# Substitutions in a minibinder against a Xanthomonas colicin immunity protein

The target is a colicin immunity domain-containing protein from Xanthomonas.

Target sequence: MKNRLGTYIDLLSGFVNGNVGALDFQKAYLEKFKKETARLDESIYNLLDAFFGDVDAYTDDQELLRENPSYYLDEKALRARASQVMSDLWNRRSARG

Starting binder: DEEEDEDEEEFIRELERFAEALDKYWEEIKALRRALREARKAAKKSGEDNEEVKRLRRDLAKAQAMFRRVRARHRRYRRRYRRR

This is the structural model for those sequences.
């Protein structure tokens, strides 16, 4: 569990800090979560799954963003969501002590 | 003990089906977004109203809905499995 959360936090940190681009992050997160086989704590699973929905809604296509802004996320919105998820995971990891 | 092993095997099998279904729809979404971008460029050049663009938008919305439906189904399955 502890090492598992760390790998998600590392991935999120890379994107939040600007070391990984939004499209590369989208690919990496979707790949990582869809292959997740661990029996995650329910609250952690719900957090990662909700964010999976945010990641799938990200697009760099400005026409899609303009046409359906209630559905799609731009990079700024995705980064804000990722930052919150990273914080929530960190707090849950720390609270296990 | 044998019942727990069977439950774990079923859990892993369902996760694999989930991953396969997600991969299928995600690849379709990416292909449709690319095709839509190209169709919009072609329509802009010709100046014609483009039924292909309308069709691709509809297909993209459908693929995105299926992707989210697979996620929802799997989320329900994982919740049930945890509670056993």
């Amino acid at each position: 569990m502890k090492n598992r959360l760390g790998t998600y936090i590392d991935l999120l940190s890379g994107f939040v800090n600007g070391n990984v681009g939004a499209l590369d992050f989208q690919k990496a997160y979707l790949e990582k979560f869809k292959k997740e086989t661990a029996r995650l704590d329910e609250s952690i699973y719900n957090l990662l799954d909700a964010f999976f929905g945010d990641v799938d809604a990200y697009t760099d296509d400005q026409e899609l963003l303009r046409e359906n802004p209630s559905y799609y996320l731009d990079e700024k919105a995705l980064r804000a969501r990722a930052s919150q998820v990273m914080s929530d995971l960190w707090n849950r990891r720390s609270a296990r002590g | 003990d044998e019942e727990e092993d069977e439950d774990e095997e079923e859990f892993i099998r369902e996760l694999e089906r989930f991953a396969e279904a997600l991969d299928k729809y995600w690849e379709e979404i990416k292909a449709l977004r690319r095709a839509l971008r190209e169709a919009r460029k072609a329509a802009k050049k010709s100046g014609e109203d483009n039924e292909e663009v309308k069709r691709l938008r509809r297909d993209l919305a459908k693929a995105q809905a299926m992707f989210r439906r697979v996620r929802a189904r799997h989320r329900r399955y994982r919740r049930r499995y945890r509670r056993r």

Every structure and binding effect described here is computed rather than measured.

## R57M

Problem: The starting binder is the first template, the design to beat. How does methionine in place of its helix 2 R57 fare?

Solution: The variant is a poorer predicted binder. R57 forms a salt bridge with target E67, whereas M57 rests against target L64. Binder R37 also loses its bridge to target D60. Hydrophobic contact apparently does not repay the lost charge pairing.

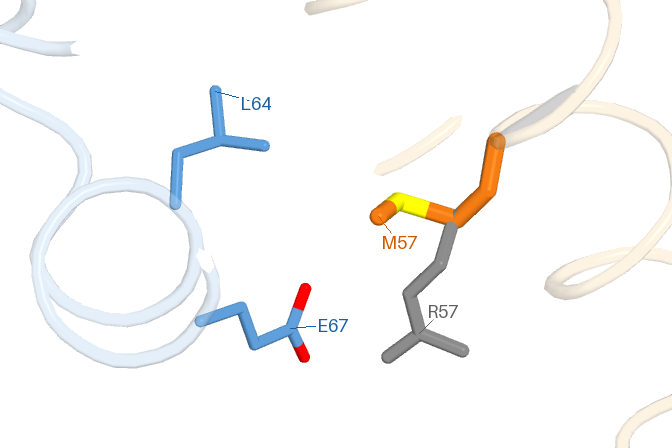
Binder R57M near target L64 and E67, with the old side chain gray, the new one orange and target residues blue. Only one of the repeated predictions is pictured each time, with dashes for its possible hydrogen bonds; the text counts only contacts that most of the models share.

## R57H

Problem: What happens with histidine at the same position?

Solution: The variant ranks about level, so the template keeps R57. H57 replaces the salt bridge with a hydrogen bond to the same target residue, E67. Set beside methionine, this suggests that a polar link to E67 matters more than a full positive charge.

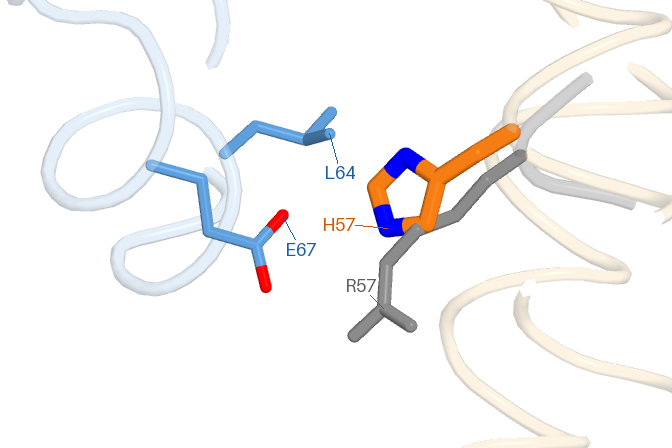
Binder R57H with target L64 and E67.

## R75W

Problem: How does tryptophan compare with R75 in binder helix 2?

Solution: The two roughly tie in silico, and R75 stays. The arginine lies against target Y45 and pairs with target D49. Tryptophan touches both and hydrogen-bonds to target N46, which may offset the missing salt bridge.

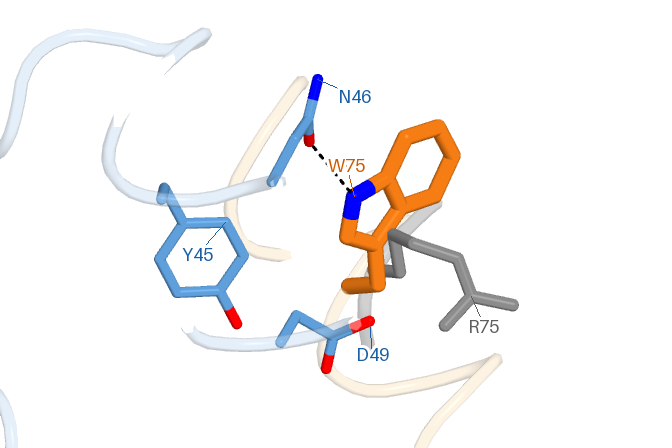
Binder R75W with target Y45, N46 and D49.

## D23F

Problem: What follows when the acidic D23 in binder helix 1 becomes phenylalanine?

Solution: The variant comes out behind in the prediction. D23 sits near the like charge of target E31 but forms a salt bridge with target K34. F23 contacts target L30, K34 and F52, while binder A19 loses touch with K34. The salt bridge seems worth more than the added nonpolar contact.

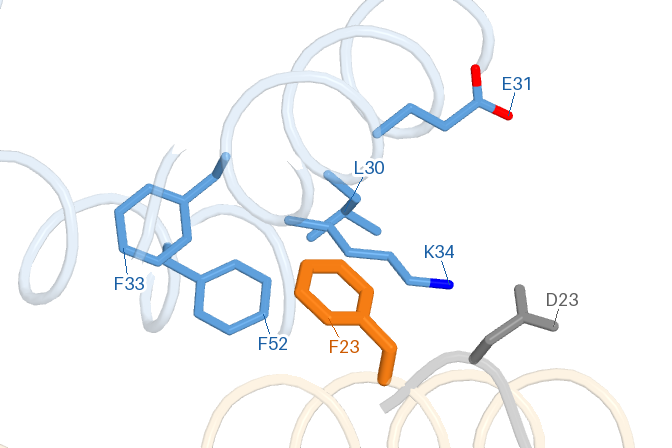
Binder D23F among target L30, E31, F33, K34 and F52.

## R78Y

Problem: Toward the end of binder helix 2, what does exchanging R78 for tyrosine do?

Solution: The variant outperforms the template in silico and replaces it, so Y78 is carried forward. Both side chains lie against target Y45, but the hydrogen bonds to the target backbone move from E36 and A38 to A38 and L40. Binder R79 also trades a salt bridge with target E42 for a hydrogen bond to target N46. A rigid, neutral ring may fit beside this target loop better than a flexible cation.

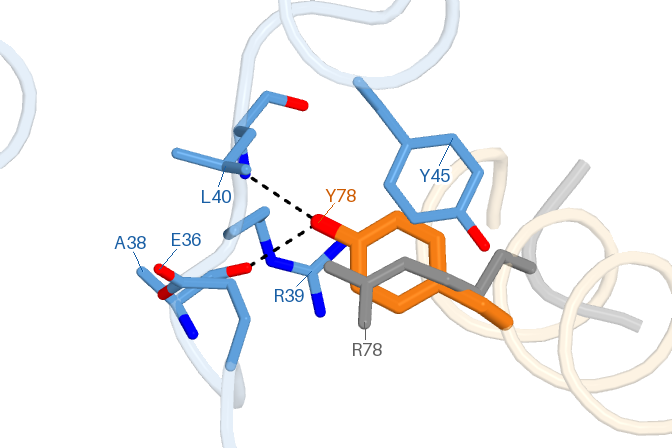
Binder R78Y with target E36, A38, R39, L40 and Y45.

## E27F

Problem: How does the new template respond to phenylalanine in place of its helix 1 E27?

Solution: The variant ranks worse. Neither side chain makes lasting contact with the target, so local contacts do not explain the result. Binder W26 and R71 both lose interactions with target D56, which hints at an indirect effect.

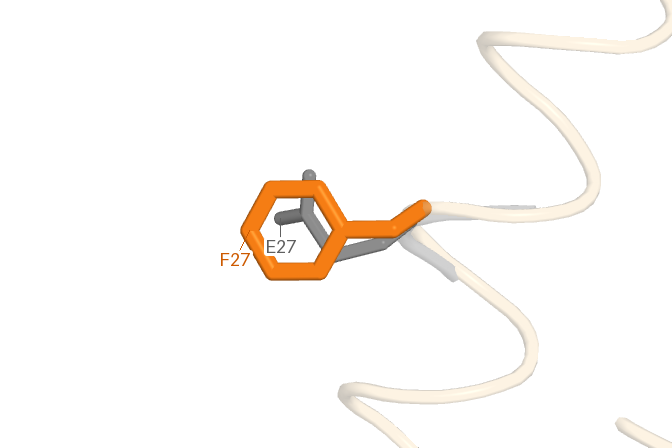
Binder E27F, with no target residue near enough to draw.

## D23K

Problem: What is the effect of reversing the charge of binder D23 with lysine?

Solution: The variant is a far poorer predicted binder. The salt bridge to target K34 disappears, and K23 only grazes that residue, forming no bridge with nearby target E31. Replacing attraction with repulsion between lysines plausibly explains why this costs more than neutral phenylalanine.

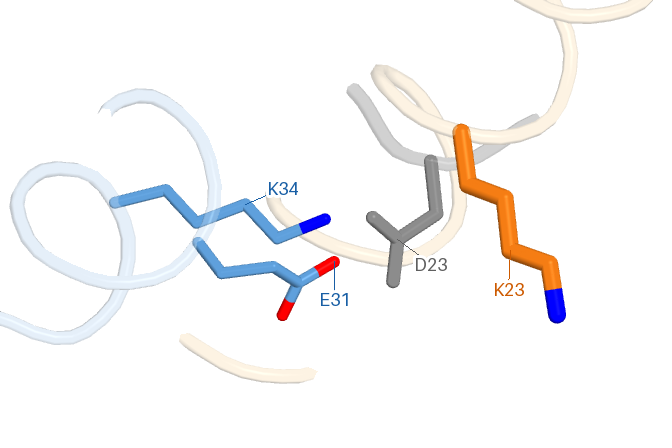
Binder D23K with target E31 and K34.

## R82Q

Problem: Does glutamine in place of R82, at the end of binder helix 2, make a difference?

Solution: The prediction hardly moves, and R82 remains. In the template it just brushes target R39, while Q82 hydrogen-bonds to the backbone of target L40. A bond so near the chain end, where helices often fray, may add little.

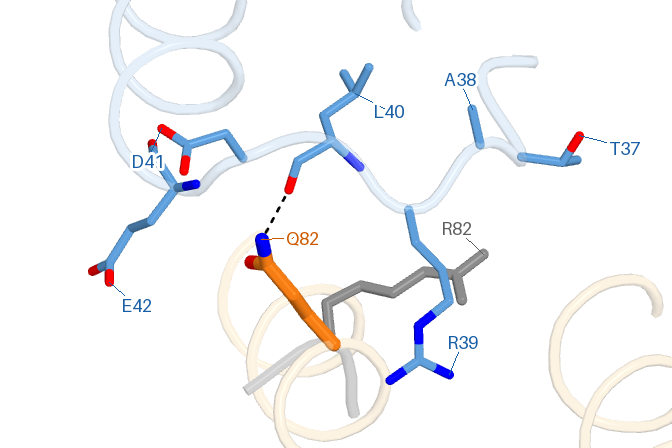
Binder R82Q beside target residues T37 through E42.

## R37K

Problem: How does lysine do in place of R37 in binder helix 1?

Solution: It is comparable by the score, and the template stands. R37 forms salt bridges with target D60 and D61, whereas K37 scarcely reaches D61. Positive charge near this acidic loop may suffice without exact pairing.

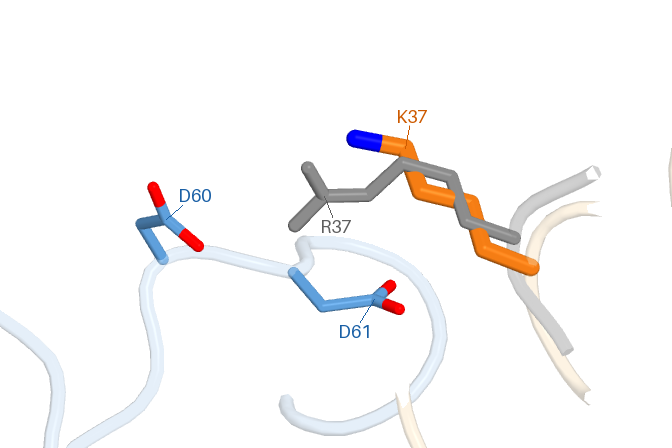
Binder R37K with target D60 and D61.

## R33E

Problem: One turn earlier in binder helix 1, what does changing R33 to glutamate do?

Solution: The variant underperforms in silico. E33 keeps contact with target L64 but swaps a hydrogen bond to the backbone of target Y58 for one to target Y72. Binder L60, Q64 and R68 also lose packing contacts. A negative charge probably sits poorly near target D56 and D61.

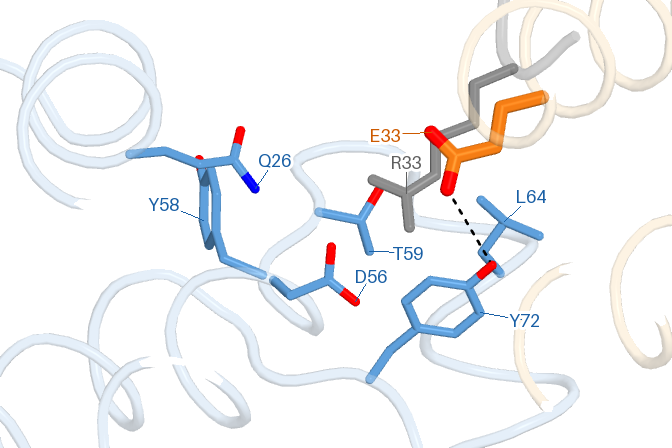
Binder R33E among target Q26, D56, Y58, T59, L64 and Y72.

## R33I

Problem: And if binder R33 becomes isoleucine?

Solution: The variant ranks about the same, so R33 is retained. I33 also gives up the bond to target Y58 while staying against target L64. That bond therefore looks dispensable, which points to charge as glutamate's likely drawback.

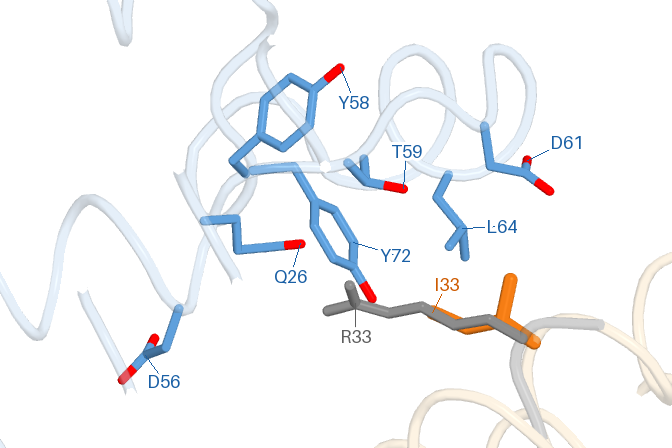
Binder R33I among target Q26, D56, Y58, T59, D61, L64 and Y72.

## F11L

Problem: What comes of replacing F11, early in binder helix 1, with leucine?

Solution: Predicted binding is essentially unchanged, and F11 stays. Its ring touches target T37, whereas the smaller leucine has no consistent partner. Binder E8 gains a salt bridge with target R39, so the lost contact may be either minor or compensated.

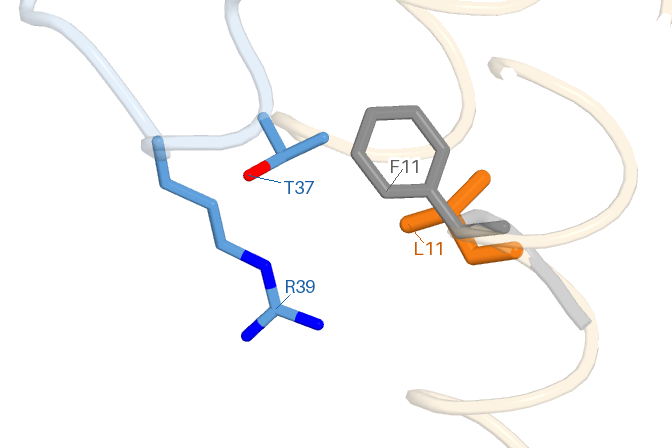
Binder F11L with target T37 and R39.

## Y78F

Problem: Phenylalanine is tyrosine without the hydroxyl. How does it fare at binder position 78?

Solution: The variant is inferior by the score. F78 lies against target L40 and Y45 but cannot make tyrosine's hydrogen bonds to the backbone of target A38 and L40. This suggests that an aromatic ring here benefits from a polar tip to satisfy the loop, although contacts also shift elsewhere.

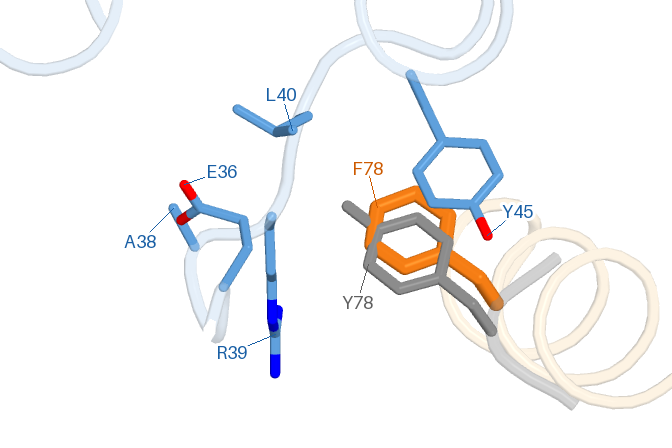
Binder Y78F with target E36, A38, R39, L40 and Y45.

## L22A

Problem: What happens when L22 in binder helix 1 is shortened to alanine?

Solution: The variant falls behind in the prediction. L22 only lightly touches target K34 and F52, and A22 holds neither. Binder F18 picks up both contacts, but binder R71 loses its bridge to target D56. Leucine's bulk may support the surrounding interface more than its own contacts imply.

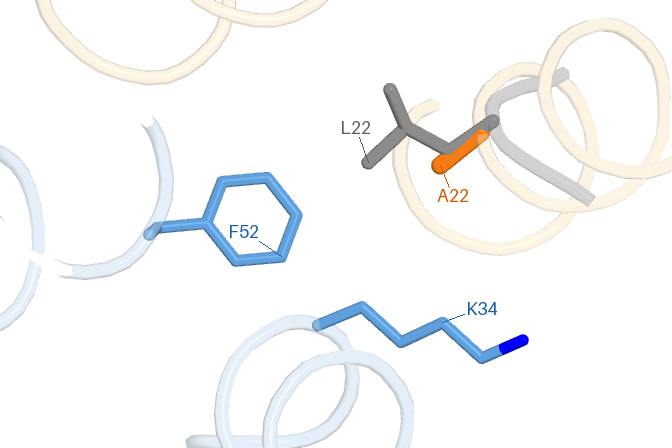
Binder L22A with target K34 and F52.

## R75N

Problem: How does a short, neutral asparagine compare with binder R75?

Solution: It finishes about even in silico, leaving R75 in place. N75 still rests on target Y45, and hydrogen bonds to target Y45 and D49 replace the D49 salt bridge. As with tryptophan, engaging these residues seems to be enough without a charge.

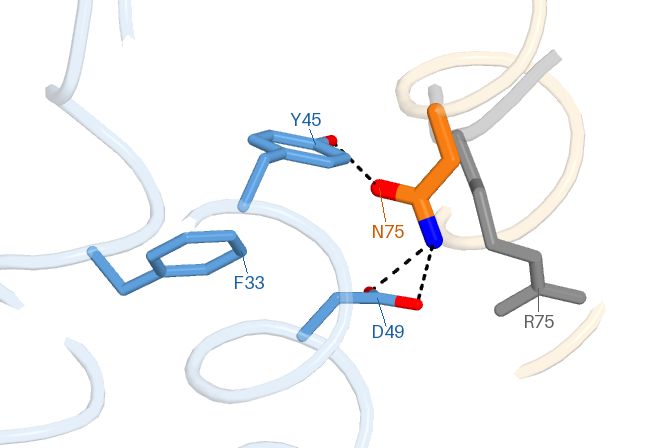
Binder R75N with target F33, Y45 and D49.

## Q64K

Problem: What does lysine do in place of Q64, midway along binder helix 2?

Solution: The ranking is much the same, and Q64 is kept. Glutamine contacts target Y71 and Y72, hydrogen-bonding to the latter. Lysine retains Y71 but turns to target D56, making a salt bridge and a backbone hydrogen bond. Binder W26 loses contact with D56 and binder R37 its bridge to target D60, so gains and losses may cancel.

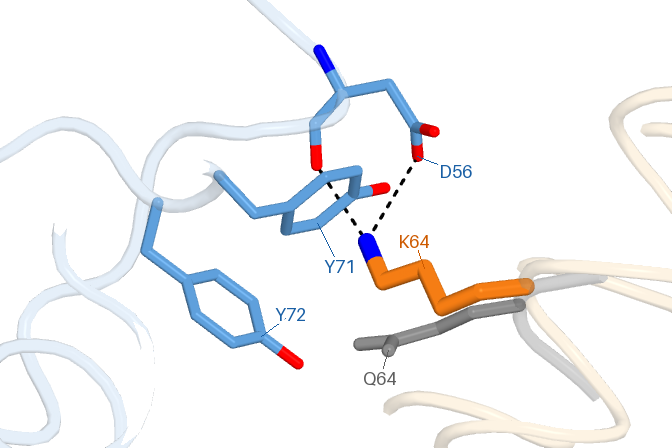
Binder Q64K with target D56, Y71 and Y72.

## Y78I

Problem: How does the branched, nonpolar isoleucine fare in place of binder Y78?

Solution: It is a similar predicted binder, and the template keeps Y78. I78 holds the contact with target Y45 without bonding to the backbone of target A38 or L40, so those bonds are not essential. Perhaps isoleucine avoids pushing a nonpolar surface as far toward the loop as phenylalanine does, but the contacts do not settle this.

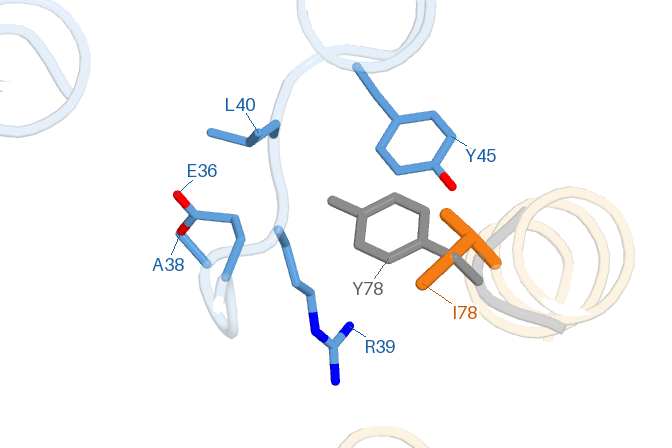
Binder Y78I with target E36, A38, R39, L40 and Y45.

## A19P

Problem: What is the result of changing A19 in binder helix 1 to proline?

Solution: The variant ranks worse. Both residues touch target K34, but distant binder R33, Q64 and R68 lose contacts with target Y58, Y72 and Y71, respectively. Proline lacks the amide hydrogen used in helical bonding, so it may distort the helix and shift the binder.

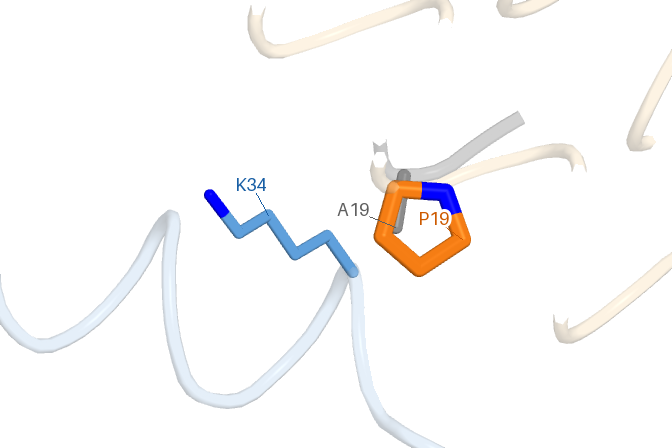
Binder A19P with target K34.

## R71H

Problem: How does histidine compare with R71 in binder helix 2?

Solution: The variant comes out ahead in the prediction and becomes the template. R71 forms salt bridges with target D49 and D56, while H71 hydrogen-bonds to D49 and keeps the contact with target F52. Binder H74 gains a hydrogen bond to the backbone of target K34, and binder R79 settles against target Y45. The compact ring may let the helix seat more snugly, outweighing the lost bridges.

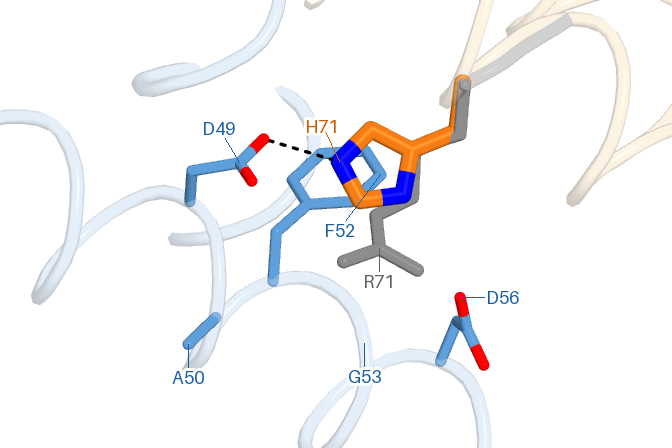
Binder R71H with target D49, A50, F52, G53 and D56.

## R78Y with R71H

The best predicted binder overall carries the substitutions R78Y and R71H.

Final sequence: DEEEDEDEEEFIRELERFAEALDKYWEEIKALRRALREARKAAKKSGEDNEEVKRLRRDLAKAQAMFRRVHARHRRYYRRYRRR

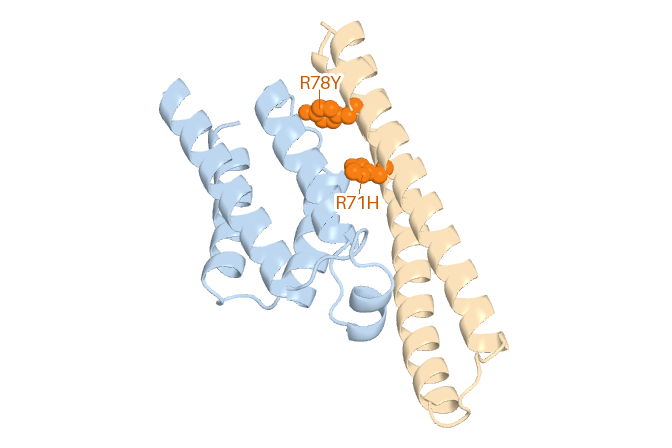
The final complex, with the target pale blue, the binder pale orange and the R71H and R78Y side chains as orange spheres.

## What this target wants from a binder

Along binder helix 2, the predictions favor side chains that combine packing with hydrogen bonding: histidine at 71, against target D49 and F52, and tyrosine at 78, against target Y45 and the neighboring loop. Isoleucine does about as well at 78. Binder W26, L60 and F67 add hydrophobic contact in the model, though no substitution tests them.

Elsewhere on the binder, the predictions favor an acid at 23 facing target K34, leucine's bulk at 22, and a polar partner for target E67 at 57. Either arginine or lysine suits position 37 near target D60 and D61, and binder positions 11, 64, 75 and 82 tolerate the alternatives tried.

The predictions disfavor charge reversal at binder position 33 and especially at 23, along with proline at 19, alanine at 22, methionine at 57, and phenylalanine at 23, 27 or 78.